Designing an antibody Fv against an acylphosphatase

The target is acylphosphatase from Candidatus Beckwithbacteria bacterium, possibly one domain of it: MKKHLNITITGRVQGVGFRFFVKSLATKFNLSGFVKNQINGSVYLEIEGDTPNIEEFLVKIKQGPRNAKVQDFKIEEVKIKNFASFEILR

The starting Fv, numbered sequentially along each chain: VH: QVQLVQSGAEVKKPGASVKVSCRASGYNFTKYQIHWVRQAPGQGLEWMGWSNPNNGYTNYTQKFQGRVTLTTDTSINTAYMELSRLRPDDTAVYYCARIIEIKGELVGLDPWGQGTLVTVSS VL: QSVLTQPPSASGSPGQSVTISCTGTSNDPGLGDYLSWYQHHPGKAPKLMIYEDSKRLSGVPDRFSGSKSGNTASLTVSGLQAEDEADYYCNSEDENDRYVFGGGTKLTVL

The predicted pose of the binder on its target:
């Protein structure tokens, strides 16, 4: 039931409030993990929680916040790490 | 060594534009954001924005949106800050600075350029 | 709006310790998750000293230390030396990846 996904998001995704948007959605869907900006201009996150909640989360994240232009997602499922909370990293 | 060298001081009249250059050396220019920060006389540091040479994207503080243009030319490892419709209160020293990454995290600005004084007077 | 408030000045005698505060007005989580400190000697470029609240950049003397508790961050300069006389700025990032600097603290060595 529980999944862990590693996600890389490319496009106009930095400087548009994406990390805050991700944290708000992760909180709403009771998911743990982290999100950070990468030096190459992408947003990287790891998300962990119940599969139905992750699926709803992904629908919203693929849209992105209002000022974003999401061009691509790279998704990789890996083993559970048991994150305790959801954090924004720098 | 990593170095950012800025263009020389400028004197402008109100309503004009200024374009400050920032030439980078000693590292892979396209990998790192360039930030711009200014300091008016007697004031603190004020962040203006960044440009990303890797993809051309920019981010500006709301105050400067519409007046500032940040660009890069990767063929000569140079970043530019252009500020239009200058006012006397745009008089400041303008700095460029490079973002740095430590252990996969973006941690701050290092190094900084030497600064460029822009004076706007009637 | 996120605002970082610093005292405008601080002072100490050589060999003493001085602490400079930085207080945020934001609630998420106050100062943000990571705070940096910059040193600025007039006429020179600013220099990054502390990142991620308490980590020193390579080459920064260990008499510079940073900490954060709740909505207040602190930069402590121990063993104060004449060359420590400078302006000090805290810095954080808002929810739109925009940097916010504190107003700055002028540190005077008496």
């Amino acid at each position: 039931m529980k999944k862990h996904l590693n996600i890389t998001i490319t496009g106009r995704v930095q400087g548009v409030g994406f990390r805050f948007f991700v944290k708000s959605l992760a909180t709403k869907f009771n998911l743990s993990g982290f999100v950070k900006n990468q030096i190459n201009g992408s947003v990287y996150l790891e998300i962990e929680g119940d599969t139905p909640n992750i699926e709803e989360f992904l629908v919203k994240i693929k849209q992105g916040p209002r000022n974003a232009k999401v061009q691509d997602f790279k998704i990789e499922e890996v083993k559970i790490k048991n994150f305790a909370s959801f954090e924004i990293l720098r | 060594q990593v170095q950012l060298v800025q263009s020389g001081a400028e004197v402008k009249k109100p309503g004009a534009s200024v374009k400050v250059s920032c030439r980078a050396s000693g590292y892979n220019f396209t990998k790192y954001q360039i930030h711009w920060v200014r300091q008016a006389p007697g004031q603190g540091l004020e962040w203006m924005g960044w440009s990303n040479p890797n993809n051309g994207y920019t981010n500006y503080t709301q105050k400067f949106q519409g007046r500032v243009t940040l660009t890069t030319d990767t063929s000569i490892n140079t970043a530019y800050m252009e500020l239009s419709r200058l006012r006397p209160d745009d008089t400041a020293v303008y700095y460029c600075a490079r973002i740095i990454e430590i252990k996969g995290e973006l941690v701050g600005l290092d190094p900084w350029g030497q600064g460029t004084l822009v004076t706007v007077s009637s | 709006q996120s605002v970082l408030t610093q005292p405008p000045s601080a002072s100490g005698s050589p060999g003493q310790s001085v602490t400079i505060s930085c207080t945020g007005t934001s609630n998420d989580p106050g100062l943000g998750d990571y705070l940096s400190w910059y040193q600025h000697h007039p006429g020179k470029a600013p220099k990054l000293m502390i990142y991620e609240d308490s980590k020193r950049l390579s080459g920064v003397p260990d008499r510079f230390s940073g900490s954060k508790s709740g909505n207040t961050a602190s930069l402590t300069v121990s063993g104060l030396q004449a060359e420590d006389e400078a302006d000090y700025y805290c810095n954080s990032e808002d929810e739109n990846d925009r940097y916010v600097f504190g107003g700055g603290t002028k540190l005077t060595v008496l």

All structures and effects described here are computed predictions, plausible but never measured.

Step 1 combines heavy Trp50Asn with light Tyr34Phe, and the variant is predicted to be a stronger binder than the starting design. In CDR-H2, Trp50 rests against target Gln14, whereas Asn50 has no lasting contact. In CDR-L1, Tyr34 lies against target Leu89 and Arg90; Phe34 keeps to Arg90 and hydrogen-bonds to it through its own backbone. Light Asn96 also gains a hydrogen bond to the backbone of target Gly17. This step cannot apportion credit between the mutations. Both enter the template, the best design so far, on which the next step builds.

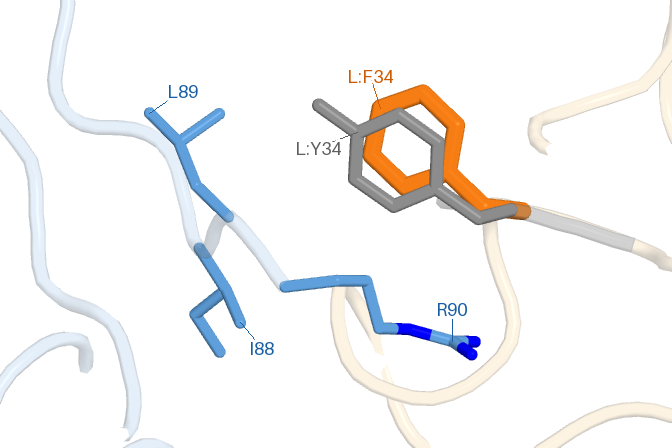
Light Tyr34Phe beside target Ile88, Leu89 and Arg90, with the old side chain gray, the new one orange and target residues blue. Throughout, dashed lines are the polar contacts of just the one model drawn; the text follows the consensus of the predictions, so the two can differ.

Step 2 is heavy Tyr57Lys, which in the model makes the binder stick much less tightly. In CDR-H2, Tyr57 lies against Gly11 and Arg12 of a target loop. With lysine, the model finds no reliable binding arrangement. A plausible reading is that a flat ring suits this surface, while a flexible, positive side chain fits poorly and repels Arg12. The template keeps Tyr57.

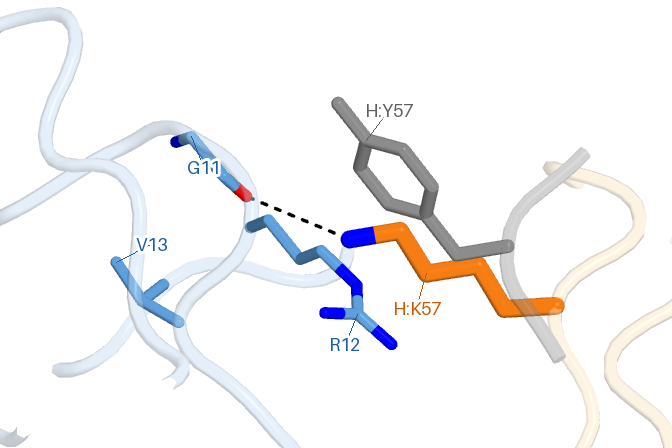
Heavy Tyr57Lys with target Gly11, Arg12 and Val13.

Step 3 pairs heavy Tyr57Arg with heavy Leu106Glu, and the predicted interaction is much weaker than the template's. Arg57 only grazes target Gly11 and Arg12. In CDR-H3, Glu106 retains the backbone hydrogen bond to target Arg90 and leans on that residue, but gives up leucine's packing against Asn37 and Ile39. Heavy Lys31 and Tyr32 also leave target Ile39, and heavy Gln33 loses its hydrogen bond to target Gln14. Heavy Asn52 and Asn54 reach Ile39 instead, and light Asp33 forms a salt bridge with target Lys23, evidently without compensating. Either mutation could be responsible, and neither is kept.

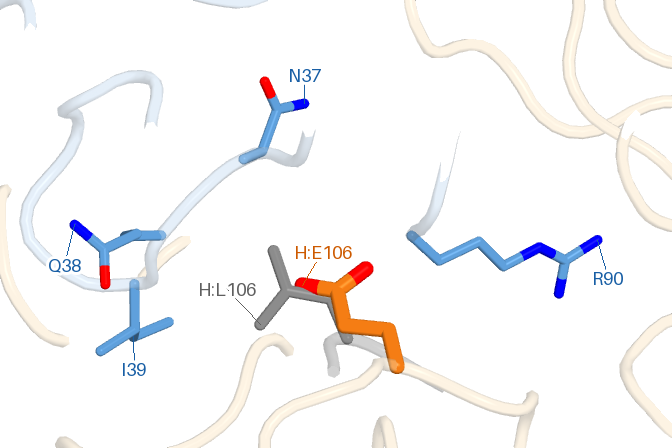
Heavy Leu106Glu with target Asn37, Gln38, Ile39 and Arg90.

Step 4, heavy Tyr57Gly, is thought to leave the binder less able to bind. Glycine has no side chain to cover target Gly11 and Arg12, and neighboring heavy Thr58 loses its backbone hydrogen bond to Arg12. Removing the ring costs less than replacing it with lysine, which suggests both that the ring helps and that positive charge adds a penalty. The template is unchanged.

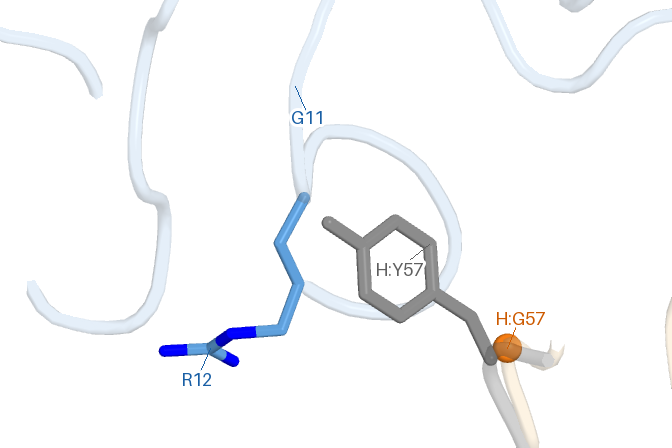
Heavy Tyr57Gly with target Gly11 and Arg12.

Step 5, heavy Asn54Gly with heavy Gly104Asp, likely leaves complex formation about the same. Asn54 in CDR-H2 only brushes target Asn40, so glycine has little to lose. In CDR-H3, position 104 hydrogen-bonds to target Lys36 through its backbone, which aspartate does too; the added negative charge forms no salt bridge. Both positions appear tolerant, although opposing effects could cancel. The pair is not adopted.

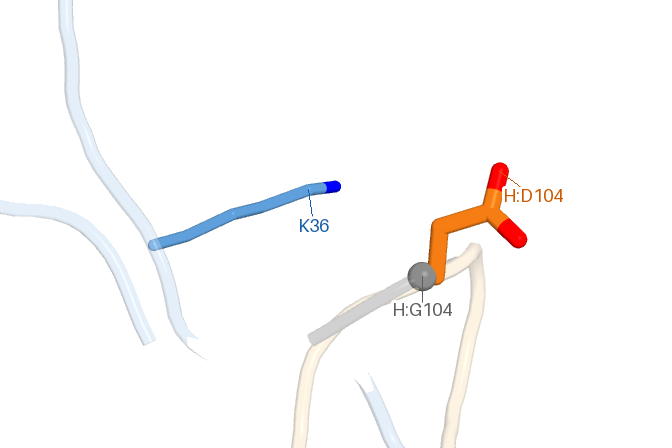
Heavy Gly104Asp with target Lys36.

Step 6 introduces heavy Tyr57Trp and heavy Thr58Glu, and in a word the prediction is worse. Tryptophan still lies against target Arg12 but no longer against Gly11, while Glu58 preserves threonine's backbone hydrogen bond to Arg12. The larger ring may fit this loop less well, but the glutamate could also be the cause. Both mutations are dropped.

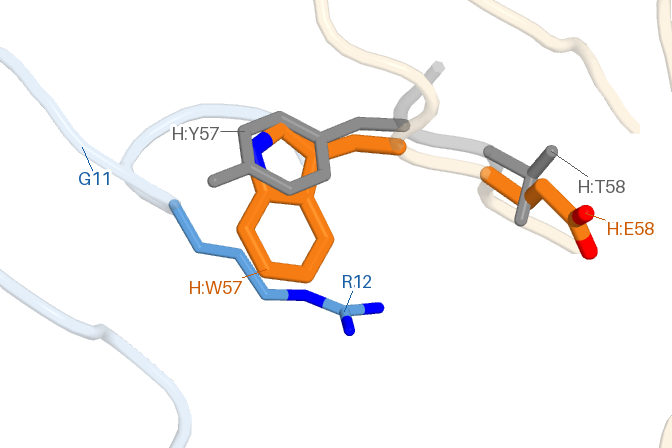
Heavy Tyr57Trp and Thr58Glu with target Gly11 and Arg12.

Step 7 is light Leu31Val, and this variant is a stronger predicted binder than the template. Leu31 in CDR-L1 touches target Arg19, Phe20 and Ile88, whereas the shorter valine has no persistent contact. The contacts do not explain the gain, though a smaller side chain might relieve crowding. Val31 joins the template.

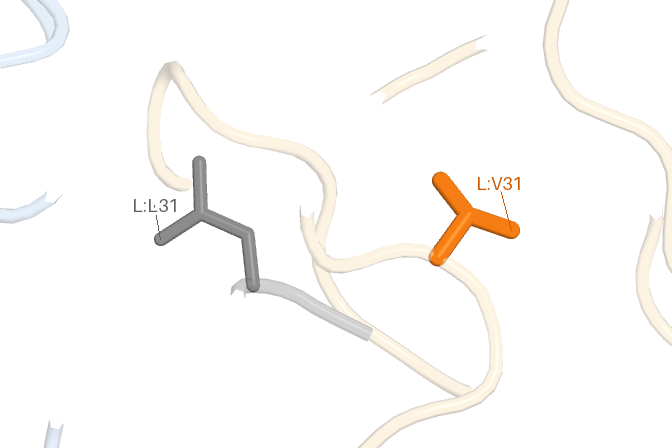
Light Leu31Val, with the old binder superimposed on the new pose and no target residue near enough to draw.

Step 8, light Pro29Val, is expected to make the binder stick less tightly. Pro29, also in CDR-L1, rests against target Phe20, and valine loses that contact. Heavy Glu105 gains a salt bridge with target Lys36, and light Phe34 reaches target Leu89, but these do not make up the difference. Proline packs well against aromatic rings and restricts the backbone, and either property may matter here. Pro29 stays.

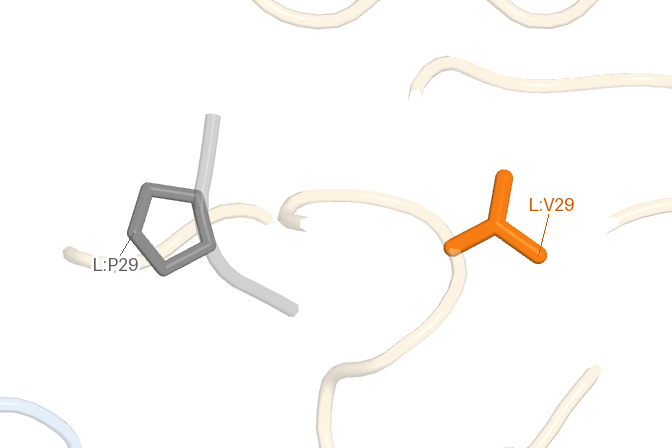
Light Pro29Val, with the old binder overlaid on the new pose and no target residue close enough to show.

Step 9, heavy Asn54Thr, makes the modelled interaction neither clearly stronger nor weaker. Threonine, like asparagine, only skims target Asn40. Together with step 5, this suggests that the side chain here contributes little. The template retains Asn54.

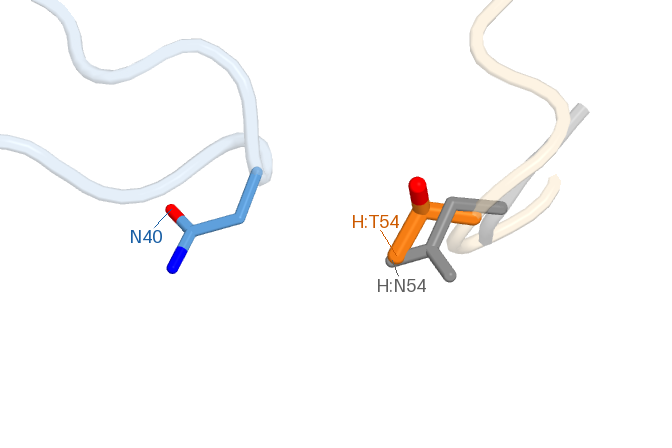
Heavy Asn54Thr with target Asn40.

Step 10, light Asp97Thr, is thought to leave the binder far less able to bind. Asp97 in CDR-L3 sits against target Gly15, hydrogen-bonds to its backbone and to Asn37, and forms a salt bridge with Arg19. Threonine merely touches Arg19. The losses spread: heavy Glu105 leaves target Arg90, light Pro29 leaves target Phe20, and light Asn96 loses its bond to target Gly17. The carboxylate seems to anchor a network that a neutral, branched side chain cannot support. Asp97 remains.

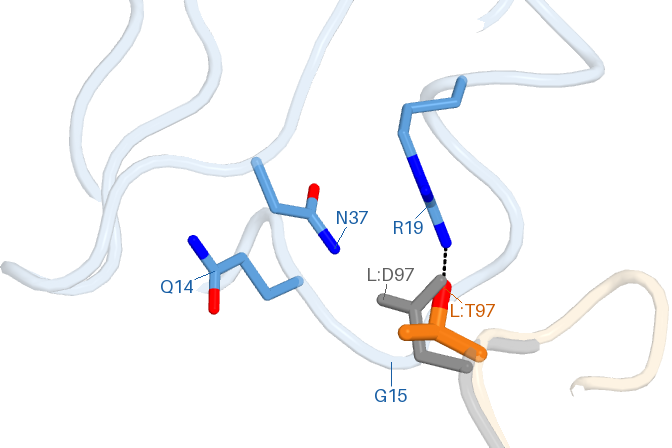
Light Asp97Thr with target Gln14, Gly15, Arg19 and Asn37.

Step 11, light Phe34Tyr, likely disfavors complex formation. Restoring tyrosine adds a hydrogen bond to target Glu87 and packing against Leu89, but the backbone hydrogen bond to Arg90 disappears. The hydroxyl may pull the residue into a less favorable position. This reversal isolates one mutation from step 1 and supports Phe34 in the current template, which keeps it.

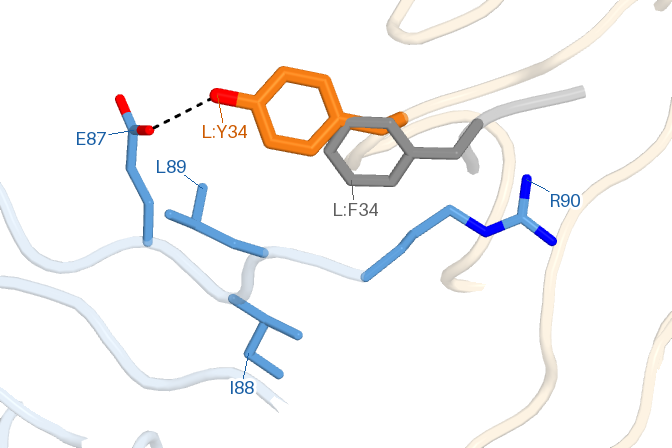
Light Phe34Tyr with target Glu87, Ile88, Leu89 and Arg90.

Step 12 is light Asn96Phe, and the one-word prediction is better. In CDR-L3, asparagine's hydrogen bond to the backbone of target Gly17 gives way to a ring lying against Val16 and Gly17. Valine offers a nonpolar surface and glycine permits close approach, so covering them plausibly gains more than the hydrogen bond provided. Phe96 enters the template.

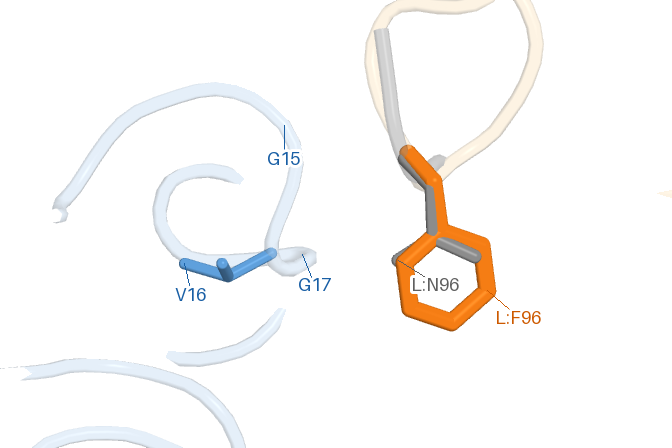
Light Asn96Phe with target Gly15, Val16 and Gly17.

Step 13, light Asp97Asn, gives a weaker predicted binder than the template. Asparagine keeps the packing on target Gly15 and the hydrogen bonds to Gly15 and Asn37, losing only the salt bridge with Arg19. Since the shape hardly changes, this points to the charge itself. The larger drop with threonine suggests that shape and hydrogen bonding matter too. The template keeps aspartate.

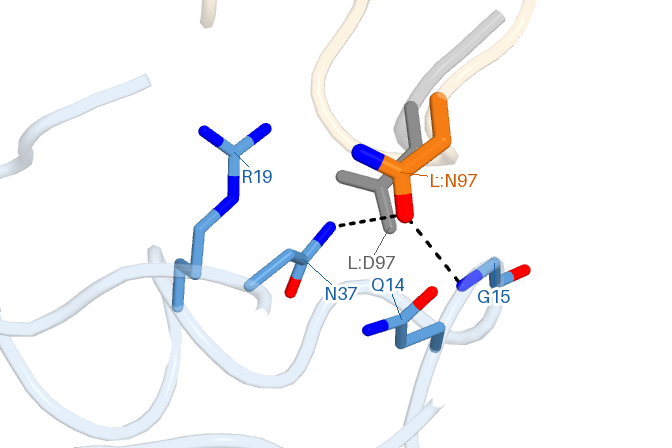
Light Asp97Asn with target Gln14, Gly15, Arg19 and Asn37.

Step 14, light Glu93Tyr, is predicted to make the binder stick far less tightly. Glu93 in CDR-L3 forms salt bridges with target Arg19 and Arg90. Tyrosine touches both but cannot balance their charge. Heavy Glu105 also loses contact with Arg90, while light Phe34 picks up target Leu89. Two nearby arginines appear to need an acidic partner, and Glu93 stays.

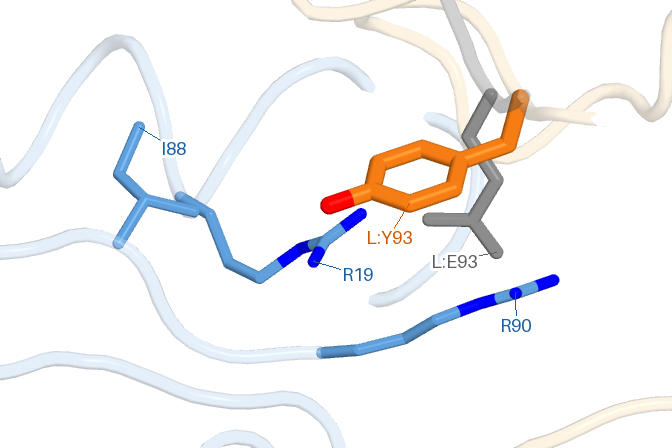
Light Glu93Tyr with target Arg19, Ile88 and Arg90.

Step 15, heavy Leu106Met, leaves the computed interaction about as strong as the template's. Methionine preserves leucine's packing against target Asn37 and Ile39 and also reaches Gln38. Either nonpolar side chain seems adequate, and the extra contact brings no clear benefit. Leu106 is retained.

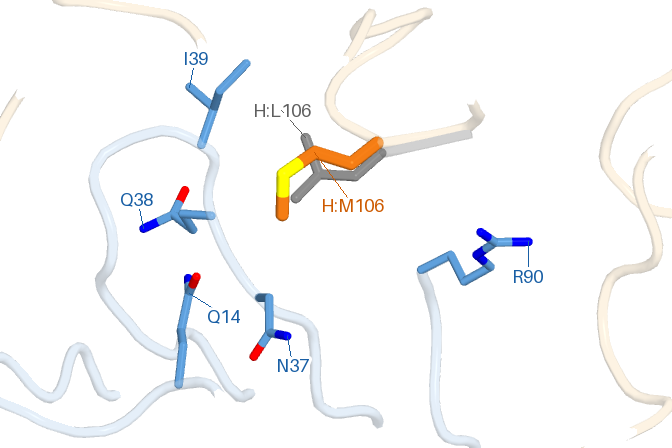
Heavy Leu106Met with target Gln14, Asn37, Gln38, Ile39 and Arg90.

The best design overall is the template from step 12, carrying heavy Trp50Asn and light Leu31Val, Tyr34Phe and Asn96Phe. It is predicted to bind far better than the start, with a confidently modelled interface.

Its sequence is: VH: QVQLVQSGAEVKKPGASVKVSCRASGYNFTKYQIHWVRQAPGQGLEWMGNSNPNNGYTNYTQKFQGRVTLTTDTSINTAYMELSRLRPDDTAVYYCARIIEIKGELVGLDPWGQGTLVTVSS VL: QSVLTQPPSASGSPGQSVTISCTGTSNDPGVGDFLSWYQHHPGKAPKLMIYEDSKRLSGVPDRFSGSKSGNTASLTVSGLQAEDEADYYCNSEDEFDRYVFGGGTKLTVL

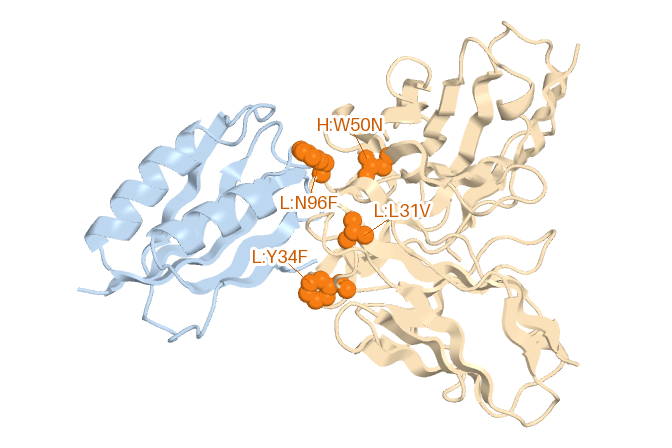
The whole final complex, with the target pale blue, the binder pale orange and side chains that differ from the start as orange spheres.

For this target, the predictions favor acidic side chains facing Arg19 and Arg90: light Glu93 bridges both, and light Asp97 pairs with Arg19 while hydrogen-bonding to Gly15 and Asn37. Around these, they favor rings on the target's surface, with heavy Tyr57 on Gly11 and Arg12, light Phe96 on Val16 and Gly17, light Phe34 on Arg90, and light Pro29 on Phe20. Valine is preferred to leucine at light 31. Leucine or methionine serves at heavy 106, against target Asn37 and Ile39, and heavy 54 appears tolerant.

The predictions argue against neutralizing light 93 or 97, placing positive charge or glycine at heavy 57, replacing light Pro29 with valine, and restoring the hydroxyl at light 34. They also caution against judging a mutation by added contacts alone, since what seems to matter is how well each side chain suits the surface it faces.